Refining a minibinder against a putative Edwardsiella galactosyltransferase

The target is a putative beta1,4-galactosyltransferase from Edwardsiella, possibly just one domain of the protein. The binding site centres on a helical stretch near its C-terminus, together with a second helix and nearby strands and loops.

Target sequence: MKVFIINLKRDLQKKHEIISECSRLNINHEIVEAVSGIDLSAAEVDRLIDKDAQIYLTKGEIGCSLSHLRIYQKIISEALPYALILEDDAILHDDLNEVIQAIENVIDKESGHAYLLYKTGCVYGNQRIKLSEKYSLYESNVPTCTHGYVVTNKTARLLTAINTPVRFEADAWRNFYFEKNIRPYSLNINLIDSRDQSKENSTIEEERLSRTPIQITLRESLDRKNSLVKFYHKICRRPFLKKMRQNNNII

Starting binder, 86 residues: RRFRNFFDFDDDDFFDFDDDDDDDFDDFMRRISRYFRGNSKFWDEVIEQFNKFSKEEKIDLIKIIAKYSEGSPYAKEIIKDFKKLL

In silico complex, binder last:
């Protein structure tokens, strides 16, 4: 499986750490230079970012979305059927190669799927993909993050269409589902952790906490669209929601 | 890195389900029974809201259910009932 890593050029420590993780697991990879949202010119922001999104997205969110878009464009241009995407703060568990191979054996190459290699809080119990006796994927309801995931070529095309120009943060999986029926799946066991999420707040989180009421309201207005799809979800999908157990003894 | 907005939970209220993965079919049948047999107030509210949609919106909703349900038996029953209300 092709592996891409997102890394800011100035983050040499993060680069060395993720390369060390990949070397430990004998994972070949390509490093893709991340976009720094704070370093974008006004002309670049105006060209690349939707006018409303320039108001409600943080500079960190903009940088993250553009960085993931670079990888989606590489998947498309290189005609890759799928790829693993890692952020440079990812921590890789020992079973990662086993699970990646199991995903390759079951992946629908023509699907609008994404496969998040970590647990999410709520999943649909009737949407299971069994990988092995230990590992299963479940379609996730409201997943977040993008620190370690597999996308198909079709999903890369759909995400490029949704976010060119950038309208959403990189991990707006619920919005991507409503826009283009992208289906994120998550693991029952964490295989990829995030150093930044397991530590103190990041710069992106600080920016989010400082948003004005107008910025929050404008972003949330995107979630109020699609009343018919929301009604469908309430009656057809919500009955199958299952809270994933937060068992601290299994990592 | 990133946290979801707290207010996004209004559309996707959740239940805590125990480790019943081995009983997925039985759990599915219990949920269908709960929504059709044991919760008439919920179903009355669903029908009331469906009837507020225009005919075009009702047809669009049936198409959404068919597209997004991936052939779920539960969704097929809902489609059948909604078609009677067109």
């Amino acid at each position: 499986m092709k592996v891409f890593i997102i890394n800011l050029k100035r983050d040499l420590q993060k680069k060395h750490e993720i390369i060390s993780e990949c070397s430990r697991l004998n994972i070949n990879h390509e490093i893709v230079e991340a976009v720094s949202g704070i370093d974008l010119s006004a002309a670049e922001v105006d060209r690349l970012i939707d006018k409303d999104a320039q108001i409600y997205l943080t500079k960190g969110e903009i940088g993250c979305s553009l960085s993931h878009l670079r990888i989606y464009q590489k998947i498309i241009s290189e005609a890759l059927p799928y790829a693993l995407i890692l952020e440079d703060d990812a921590i890789l568990h020992d079973d990662l190669n086993e699970v990646i191979q199991a995903i390759e054996n079951v992946i629908d190459k023509e699907s609008g799927h994404a496969y998040l290699l970590y647990k999410t809080g709520c999943v649909y119990g009737n949407q299971r993909i069994k990988l092995s006796e230990k590992y299963s994927l479940y379609e996730s309801n409201v997943p977040t993050c993008t620190h370690g995931y597999v996308v198909t070529n079709k999903t890369a095309r759909l995400l490029t269409a949704i976010n060119t120009p950038v309208r959403f943060e990189a991990d707006a999986w619920r919005n991507f589902y409503f826009e283009k029926n992208i289906r994120p799946y998550s693991l029952n066991i964490n295989l990829i952790d995030s150093r930044d999420q397991s530590k103190e707040n990041s710069t992106i989180e600080e920016e989010r906490l400082s948003r004005t009421p107008i910025q929050i309201t404008l972003r949330e207005s995107l979630d109020r669209k699609n009343s018919l799809v929301k009604f469908y979800h309430k009656i057809c999908r919500r009955p199958f929601l299952k809270k994933m157990r937060q068992n601290n003894n299994i990592i | 890195r990133r946290f979801r907005n707290f207010f996004d939970f209004d559309d996707d209220d959740f239940f805590d389900f125990d480790d019943d993965d081995d009983d997925d079919f039985d759990d599915f049948m219990r949920r269908i029974s709960r929504y059709f047999r044991g919760n008439s107030k919920f179903w009355d509210e669903v029908i009331e809201q469906f009837n507020k949609f225009s005919k075009e919106e009702k047809i669009d909703l049936i198409k959404i259910i068919a597209k997004y349900s991936e052939g779920s038996p539960y969704a097929k029953e809902i489609i059948k009932d909604f078609k009677k209300l067109l």

All structures and outcomes here are computed, with the effect of each substitution inferred from a predicted interface and never measured.

Initially, the binder's Leu61, Ile64 and Ile65, on its third helix, meet a hydrophobic face formed by the target's Leu228, Phe231, Tyr232 and Cys236. Each variant is compared with the parent sequence, the best design so far. Substitutions come in pairs, so neither partner alone can take the credit or blame. Below, residues numbered up to 86 are the binder's, and higher numbers are the target's.

With Glu57Ile/Tyr68Ile, predicted binding gets worse. In the parent, Glu57 rests against the target's Leu228, and Tyr68 lies among Tyr177, Asn181 and Tyr232. Short, branched isoleucine may lack the reach of either, but the variant cannot be placed reliably, so its contacts are unknown.

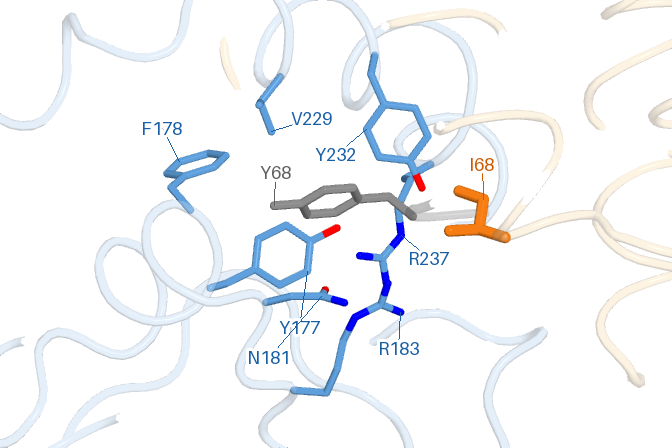
Tyr68Ile overlaid on the parent's pose near Tyr177, Asn181 and Tyr232, with the old side chain gray, the new one orange and target residues blue. In every panel, a dashed line is a polar contact in that particular model; the text follows the consensus of the predictions, so the two can differ.

Asp24Gly/Ala75Phe is expected to impair binding. Neither loop residue Asp24 nor fourth-helix Ala75 contacts the target consistently, and the variant's position is uncertain. Added flexibility or bulk might disturb the binder's fold, but the contacts offer no explanation.

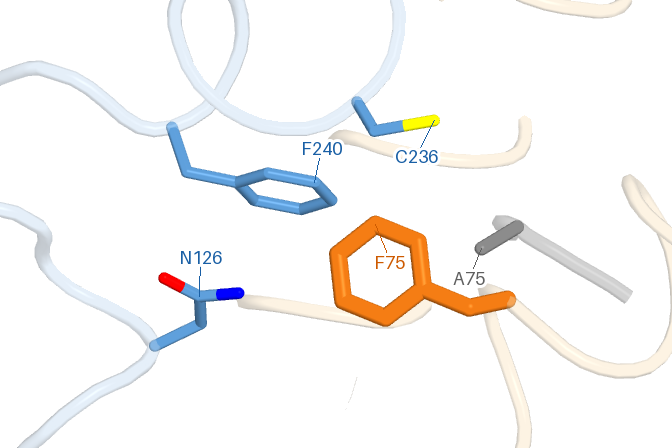
Ala75Phe with the target's Asn126, Cys236 and Phe240.

Val46Tyr/Leu61Trp gives a worse predicted binder. Val46, on the second helix, meets the target's Ile235, while Leu61 nestles among Leu228, Phe231 and Tyr232. No dependable arrangement emerges, perhaps because two large rings crowd a surface that smaller side chains already fill.

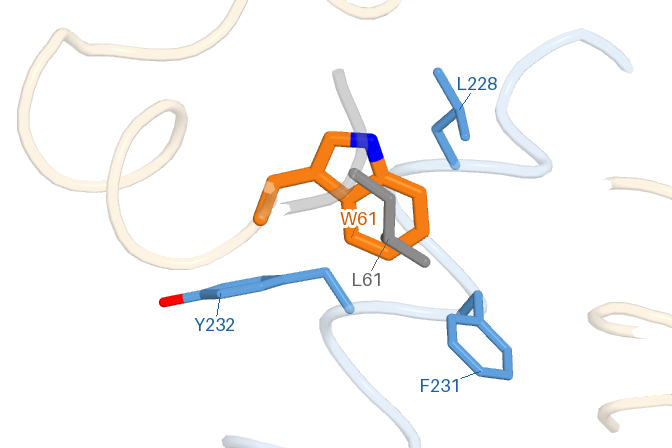
Leu61Trp with the target's Leu228, Phe231 and Tyr232.

Predicted affinity for Arg1Asn/Ile64Tyr goes down. The terminal Arg1 only grazes the target's Gln197 and Glu205, whereas Ile64 sits against Leu228 and Tyr232. The variant has no clear binding mode; tyrosine may be too bulky for that hydrophobic spot.

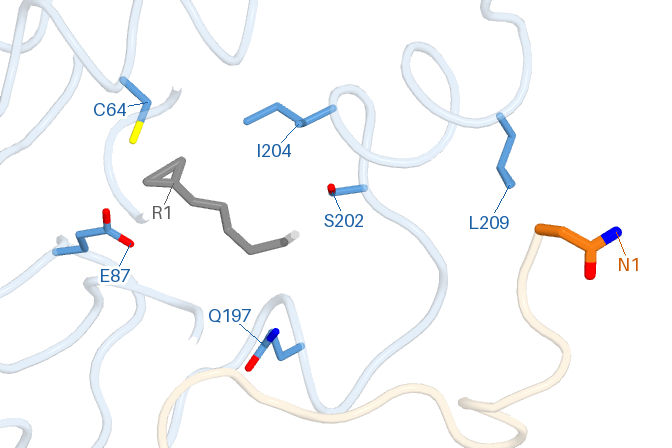
Arg1Asn overlaid on the parent's pose near the target's Gln197, Ser202 and Ile204.

Phe14Tyr/Tyr68Arg is modelled to bind much more tightly than its parent. The binder shifts, and loop position 14, previously without a steady partner, brushes the target's Lys234. Like the tyrosine before it, Arg68 contacts Asn181 and Tyr232, but it also reaches Val229 and hydrogen-bonds to the backbone of Tyr177 and Phe178. Carbonyls near a helix end are good partners for a positive side chain, which plausibly contributes. This variant becomes the parent sequence.

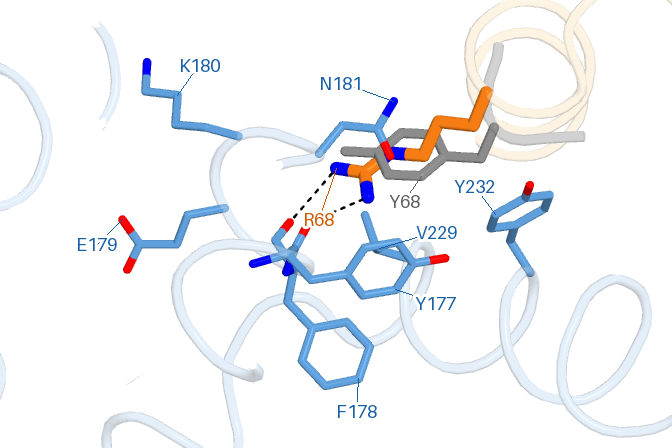
Tyr68Arg with the target's Tyr177, Phe178, Asn181, Val229 and Tyr232.

When it comes to Asp11His/Asp20Trp, computed binding gets much worse. In the parent's loops, Asp11 forms a salt bridge with the target's Arg238 and Asp20 lies at the edge of Arg245. The variant cannot be placed with confidence, and removing two negative charges beside these arginines is a likely cause.

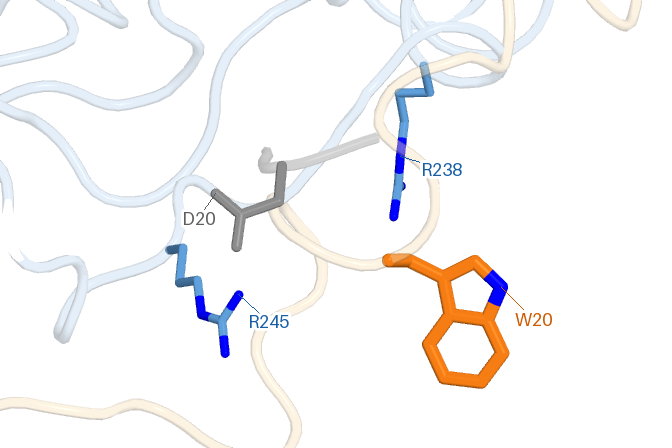
Asp20Trp overlaid on the parent's pose near the target's Arg238 and Arg245.

Arg31Thr/Tyr74Ile is predicted to impair binding severely. Arg31, on the first helix, hydrogen-bonds to the backbone of the target's Pro239 and Leu241. Tyr74, on the fourth, bonds to the backbone of Ile235 and covers Cys236 and Phe240. Threonine is short and isoleucine's side chain cannot hydrogen-bond, which may be why no convincing complex results.

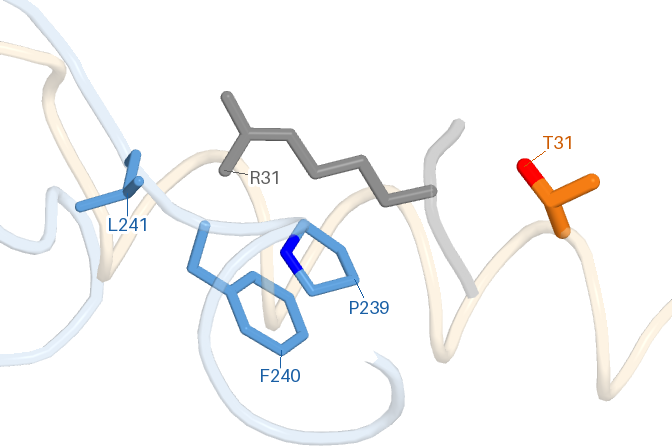
Arg31Thr overlaid on the parent's pose near the target's Pro239, Phe240 and Leu241.

Phe7Leu/Asp19His brings no real change in predicted binding, so the parent stays. Loop position 7 trades the target's Ser227 and Phe231 for glancing contact with Asn141 and Val142, and strand position 19 loses its slight touch on Lys243. As the binder shifts, Arg31 gives up its backbone bonds and Phe28 leaves Phe240, while Met29 and Phe36 find Phe240 and Pro239, respectively. Gains and losses seem to cancel.

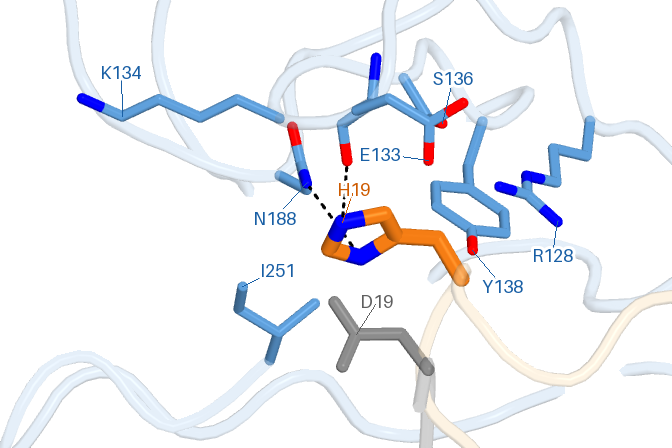
Asp19His, with the parent overlaid on the variant's pose, near the target's Arg128, Tyr138 and Asn188.

Predicted affinity for Phe7Tyr/Phe9Arg falls steeply. Phe7 lies against the target's Ser227 and Phe231, and its loop neighbour Phe9 against Arg174, Phe178 and His233. The new contacts cannot be resolved, but arginine would put a positive charge beside Arg174, a plausible source of repulsion.

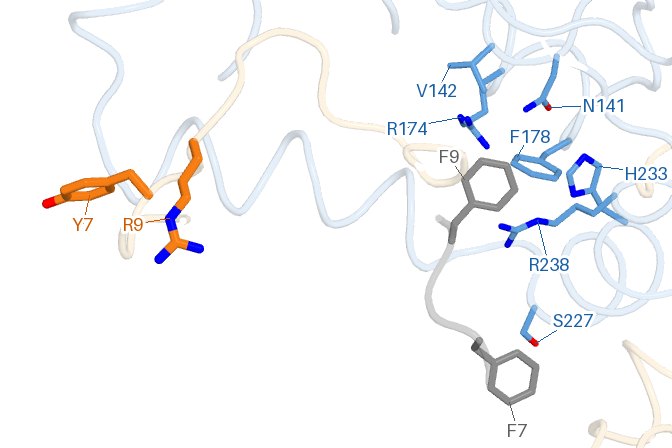
Phe7Tyr/Phe9Arg overlaid on the parent's pose near the target's Arg174, Phe178, Ser227 and His233.

Asp60Glu/Leu61Phe is modelled to bind far more loosely. The longer Glu60 makes fuller contact with the target's Leu228, but Phe61 leaves that residue for Ile235 while keeping Phe231 and Tyr232. The binder moves, losing Arg31's backbone bonds and Phe9's contact with His233. Together with the tryptophan variant, this suggests that a ring fits position 61 less well than leucine.

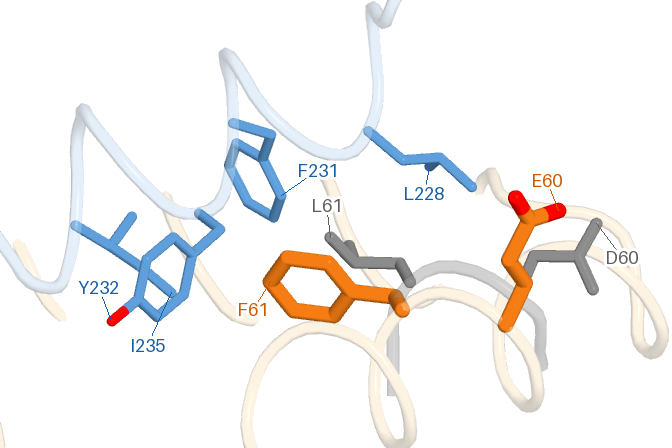
Asp60Glu/Leu61Phe with the target's Leu228, Phe231, Tyr232 and Ile235.

With Ile64Phe/Ser69Val, expected binding gets far worse. Ile64 fits among the target's Leu228, Val229 and Tyr232, and Ser69, just past the helix, skims Tyr232. As with tyrosine at 64, the complex is poorly defined. Crowding is again plausible, although valine could also strain the turn.

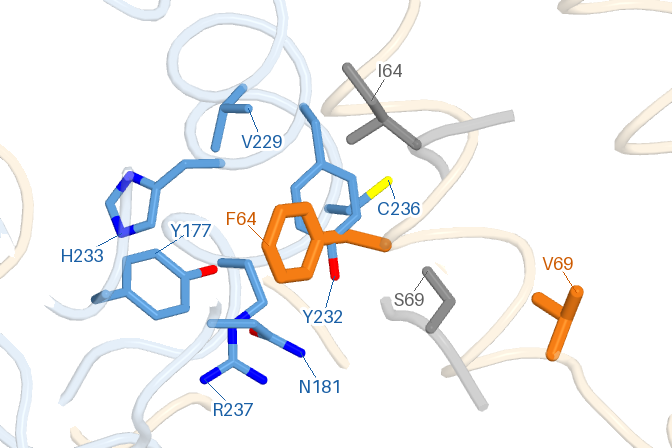
Ile64Phe/Ser69Val overlaid on the parent's pose near the target's Val229, Tyr232 and Cys236.

Asp19Tyr/Met29Asp is predicted to improve binding. Where Asp19 only skimmed the target's Lys243, Tyr19 leans on Lys242 and hydrogen-bonds through its backbone to Arg245. Position 29, formerly without a steady contact, now hydrogen-bonds to Asn126. The first helix resettles, bringing Phe25 to Asn126, Phe28 to Gly125 and Phe36 to Pro239. This wider footprint appears to outweigh the loss of Arg31's backbone bonds, and both substitutions are carried forward.

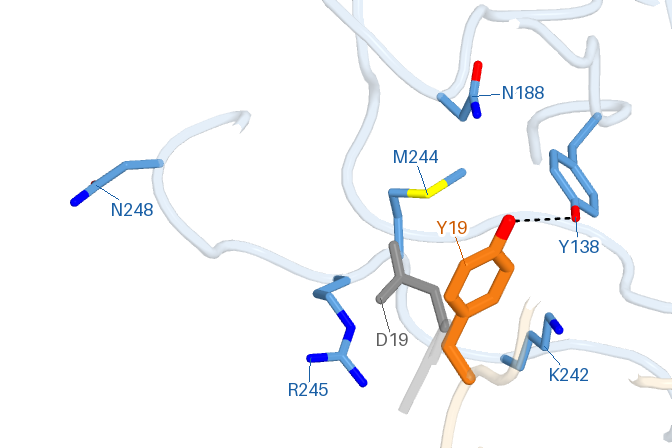
Asp19Tyr with the target's Tyr138, Asn188, Lys242 and Arg245.

Phe25Pro/Glu70Pro yields a better predicted binder. Pro25 keeps the contact with the target's Asn126 and adds Arg128, whereas Pro70 gives up a salt bridge to Arg183 and has no steady partner. Meanwhile, Arg68's backbone bonds to Arg183, and Phe42 reaches Ile235. Proline restricts the backbone and often suits helix starts and turns, so stiffening may help here. This is the new parent sequence.

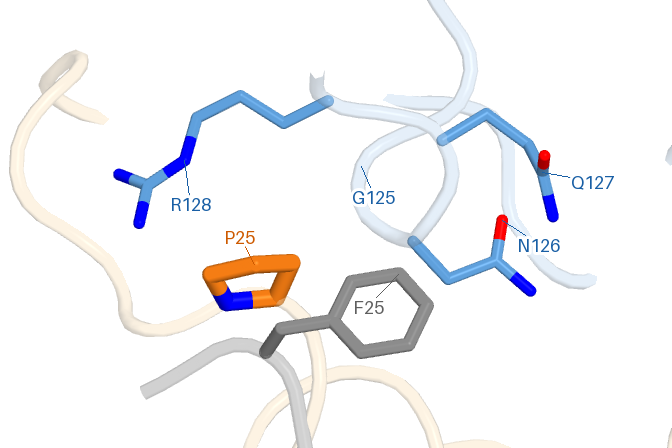
Phe25Pro with the target's Gly125, Asn126, Gln127 and Arg128.

Predicted affinity for Tyr14Met/Arg68His drops. Position 14 moves from the target's Cys122 to Lys243. His68 retains its own backbone's bonds and its contact with Tyr232, but no longer reaches Tyr177, Phe178, Asn181 or Val229. Ile64 also loses Val229, and Tyr74 loses Cys236. Histidine, shorter and mostly neutral, seems a poor stand-in for arginine.

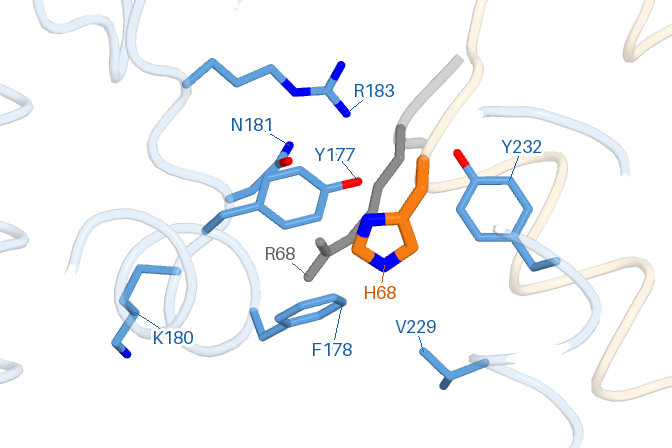
Arg68His with the target's Tyr177, Phe178, Asn181 and Tyr232.

Ser33Gly/Arg68Lys is modelled to bind about as well as the parent, which is retained. Position 33, on the first helix, grazes the target's Phe240 either way. Lys68 lacks arginine's bonds to Tyr177 and Phe178 but hydrogen-bonds to Asn181. A shift costs Leu61, Ile64 and Tyr74 some packing, while Asp18 gains a salt bridge to Arg245. Length and positive charge at 68 may therefore matter more than the exact hydrogen bonds.

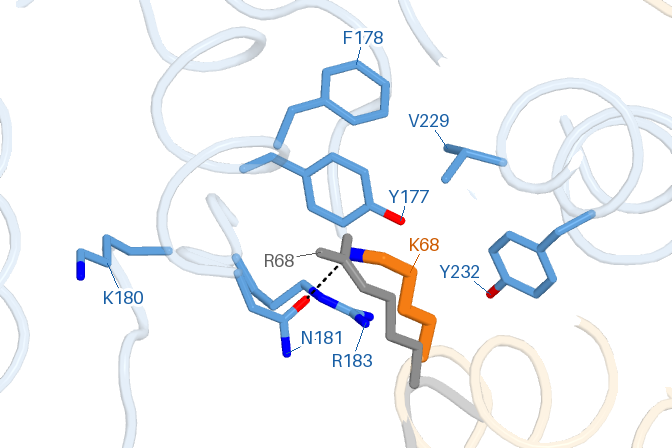
Arg68Lys with the target's Tyr177, Phe178, Asn181 and Tyr232.

As for Ile64Ala/Arg68Ala, predicted binding gets much worse. Ala64 loses the target's Leu228 and Val229, Ala68 loses all its hydrogen bonds, and both keep only a faint touch on Tyr232. The binder slides, breaking Ser69's hydrogen bond to Tyr232. New contacts from Val46 and Phe50 to Phe231 apparently cannot make up for two truncated central side chains.

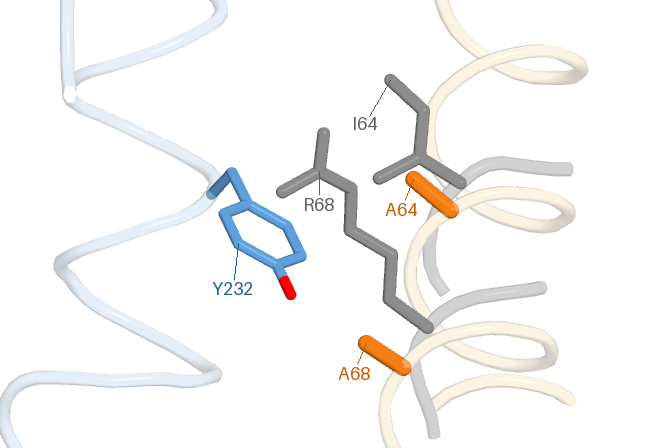
Ile64Ala/Arg68Ala, with the parent overlaid on the variant's pose, beside the target's Tyr232.

Ile32Glu/Ile65Val is expected to make little difference to binding and is not kept. On the first helix, Glu32 still meets the target's Phe240 but lets go of Pro239. Val65 preserves isoleucine's contacts with Tyr232 and Cys236. The binder shifts, and new contacts from Phe17 to Cys122 and Lys242 may offset reduced packing at Leu61 and Ile64.

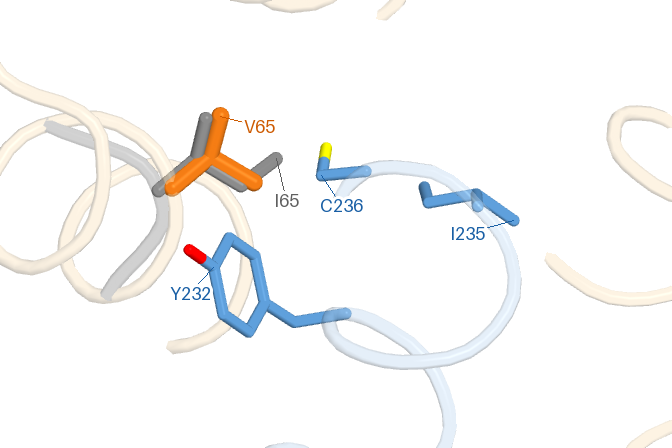
Ile65Val with the target's Tyr232, Ile235 and Cys236.

Phe28Gln/Tyr74His makes a worse predicted binder. His74 keeps tyrosine's bond to the target's Ile235 backbone and its contacts with Cys236 and Phe240. Gln28, however, only brushes Gly125, where phenylalanine spanned Gly125, Asn126, Phe240 and Lys242. Neighbouring Pro25 and Asp29 lose contacts too. Despite gains at Asp18 and Tyr19, removing that broad ring is the likelier explanation, though the pair does not isolate it.

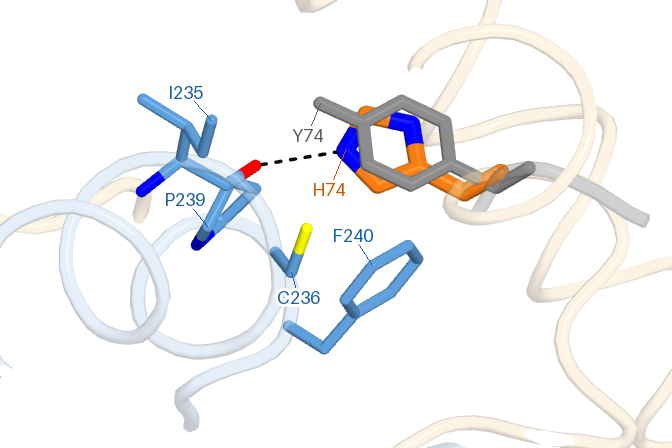
Tyr74His with the target's Ile235, Cys236, Pro239 and Phe240.

The best design overall carries Phe14Tyr/Asp19Tyr/Phe25Pro/Met29Asp/Tyr68Arg/Glu70Pro. Its interface is modelled with confidence, and its predicted binding is far better than at the start.

Final sequence: RRFRNFFDFDDDDYFDFDYDDDDDPDDFDRRISRYFRGNSKFWDEVIEQFNKFSKEEKIDLIKIIAKRSPGSPYAKEIIKDFKKLL

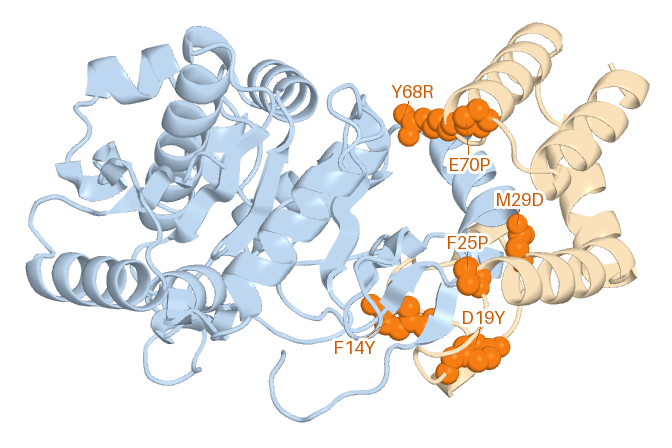
The final complex, with the target pale blue, the binder pale orange and side chains that differ from the start as orange spheres.

For this target, the predictions favor medium-sized aliphatic side chains at binder positions 61, 64 and 65, against the target's Leu228, Val229, Phe231, Tyr232 and Cys236. Leucine and isoleucine suit the first two, and 65 appears to tolerate valine. Position 68 does best with a long, positive side chain, arginine or possibly lysine, reaching toward the target's Tyr177, Phe178 and Asn181.

Around that core, they favor a hydrogen-bonding ring at 74 for the target's Ile235 backbone, and a broad hydrophobic ring at 28 between Asn126 and Phe240. Acidic residues at 11 and 20 suit the nearby basic surface. Prolines at 25 and 70 are favored as a pair, as are Tyr19 and Asp29, although Tyr19 has no firm contact in the final model.

The changes to avoid, each seen only alongside a second substitution, are aromatic rings at 61 or 64, alanine at 64, short side chains at 68, a positive charge at 9, and loss of the acids at 11 and 20.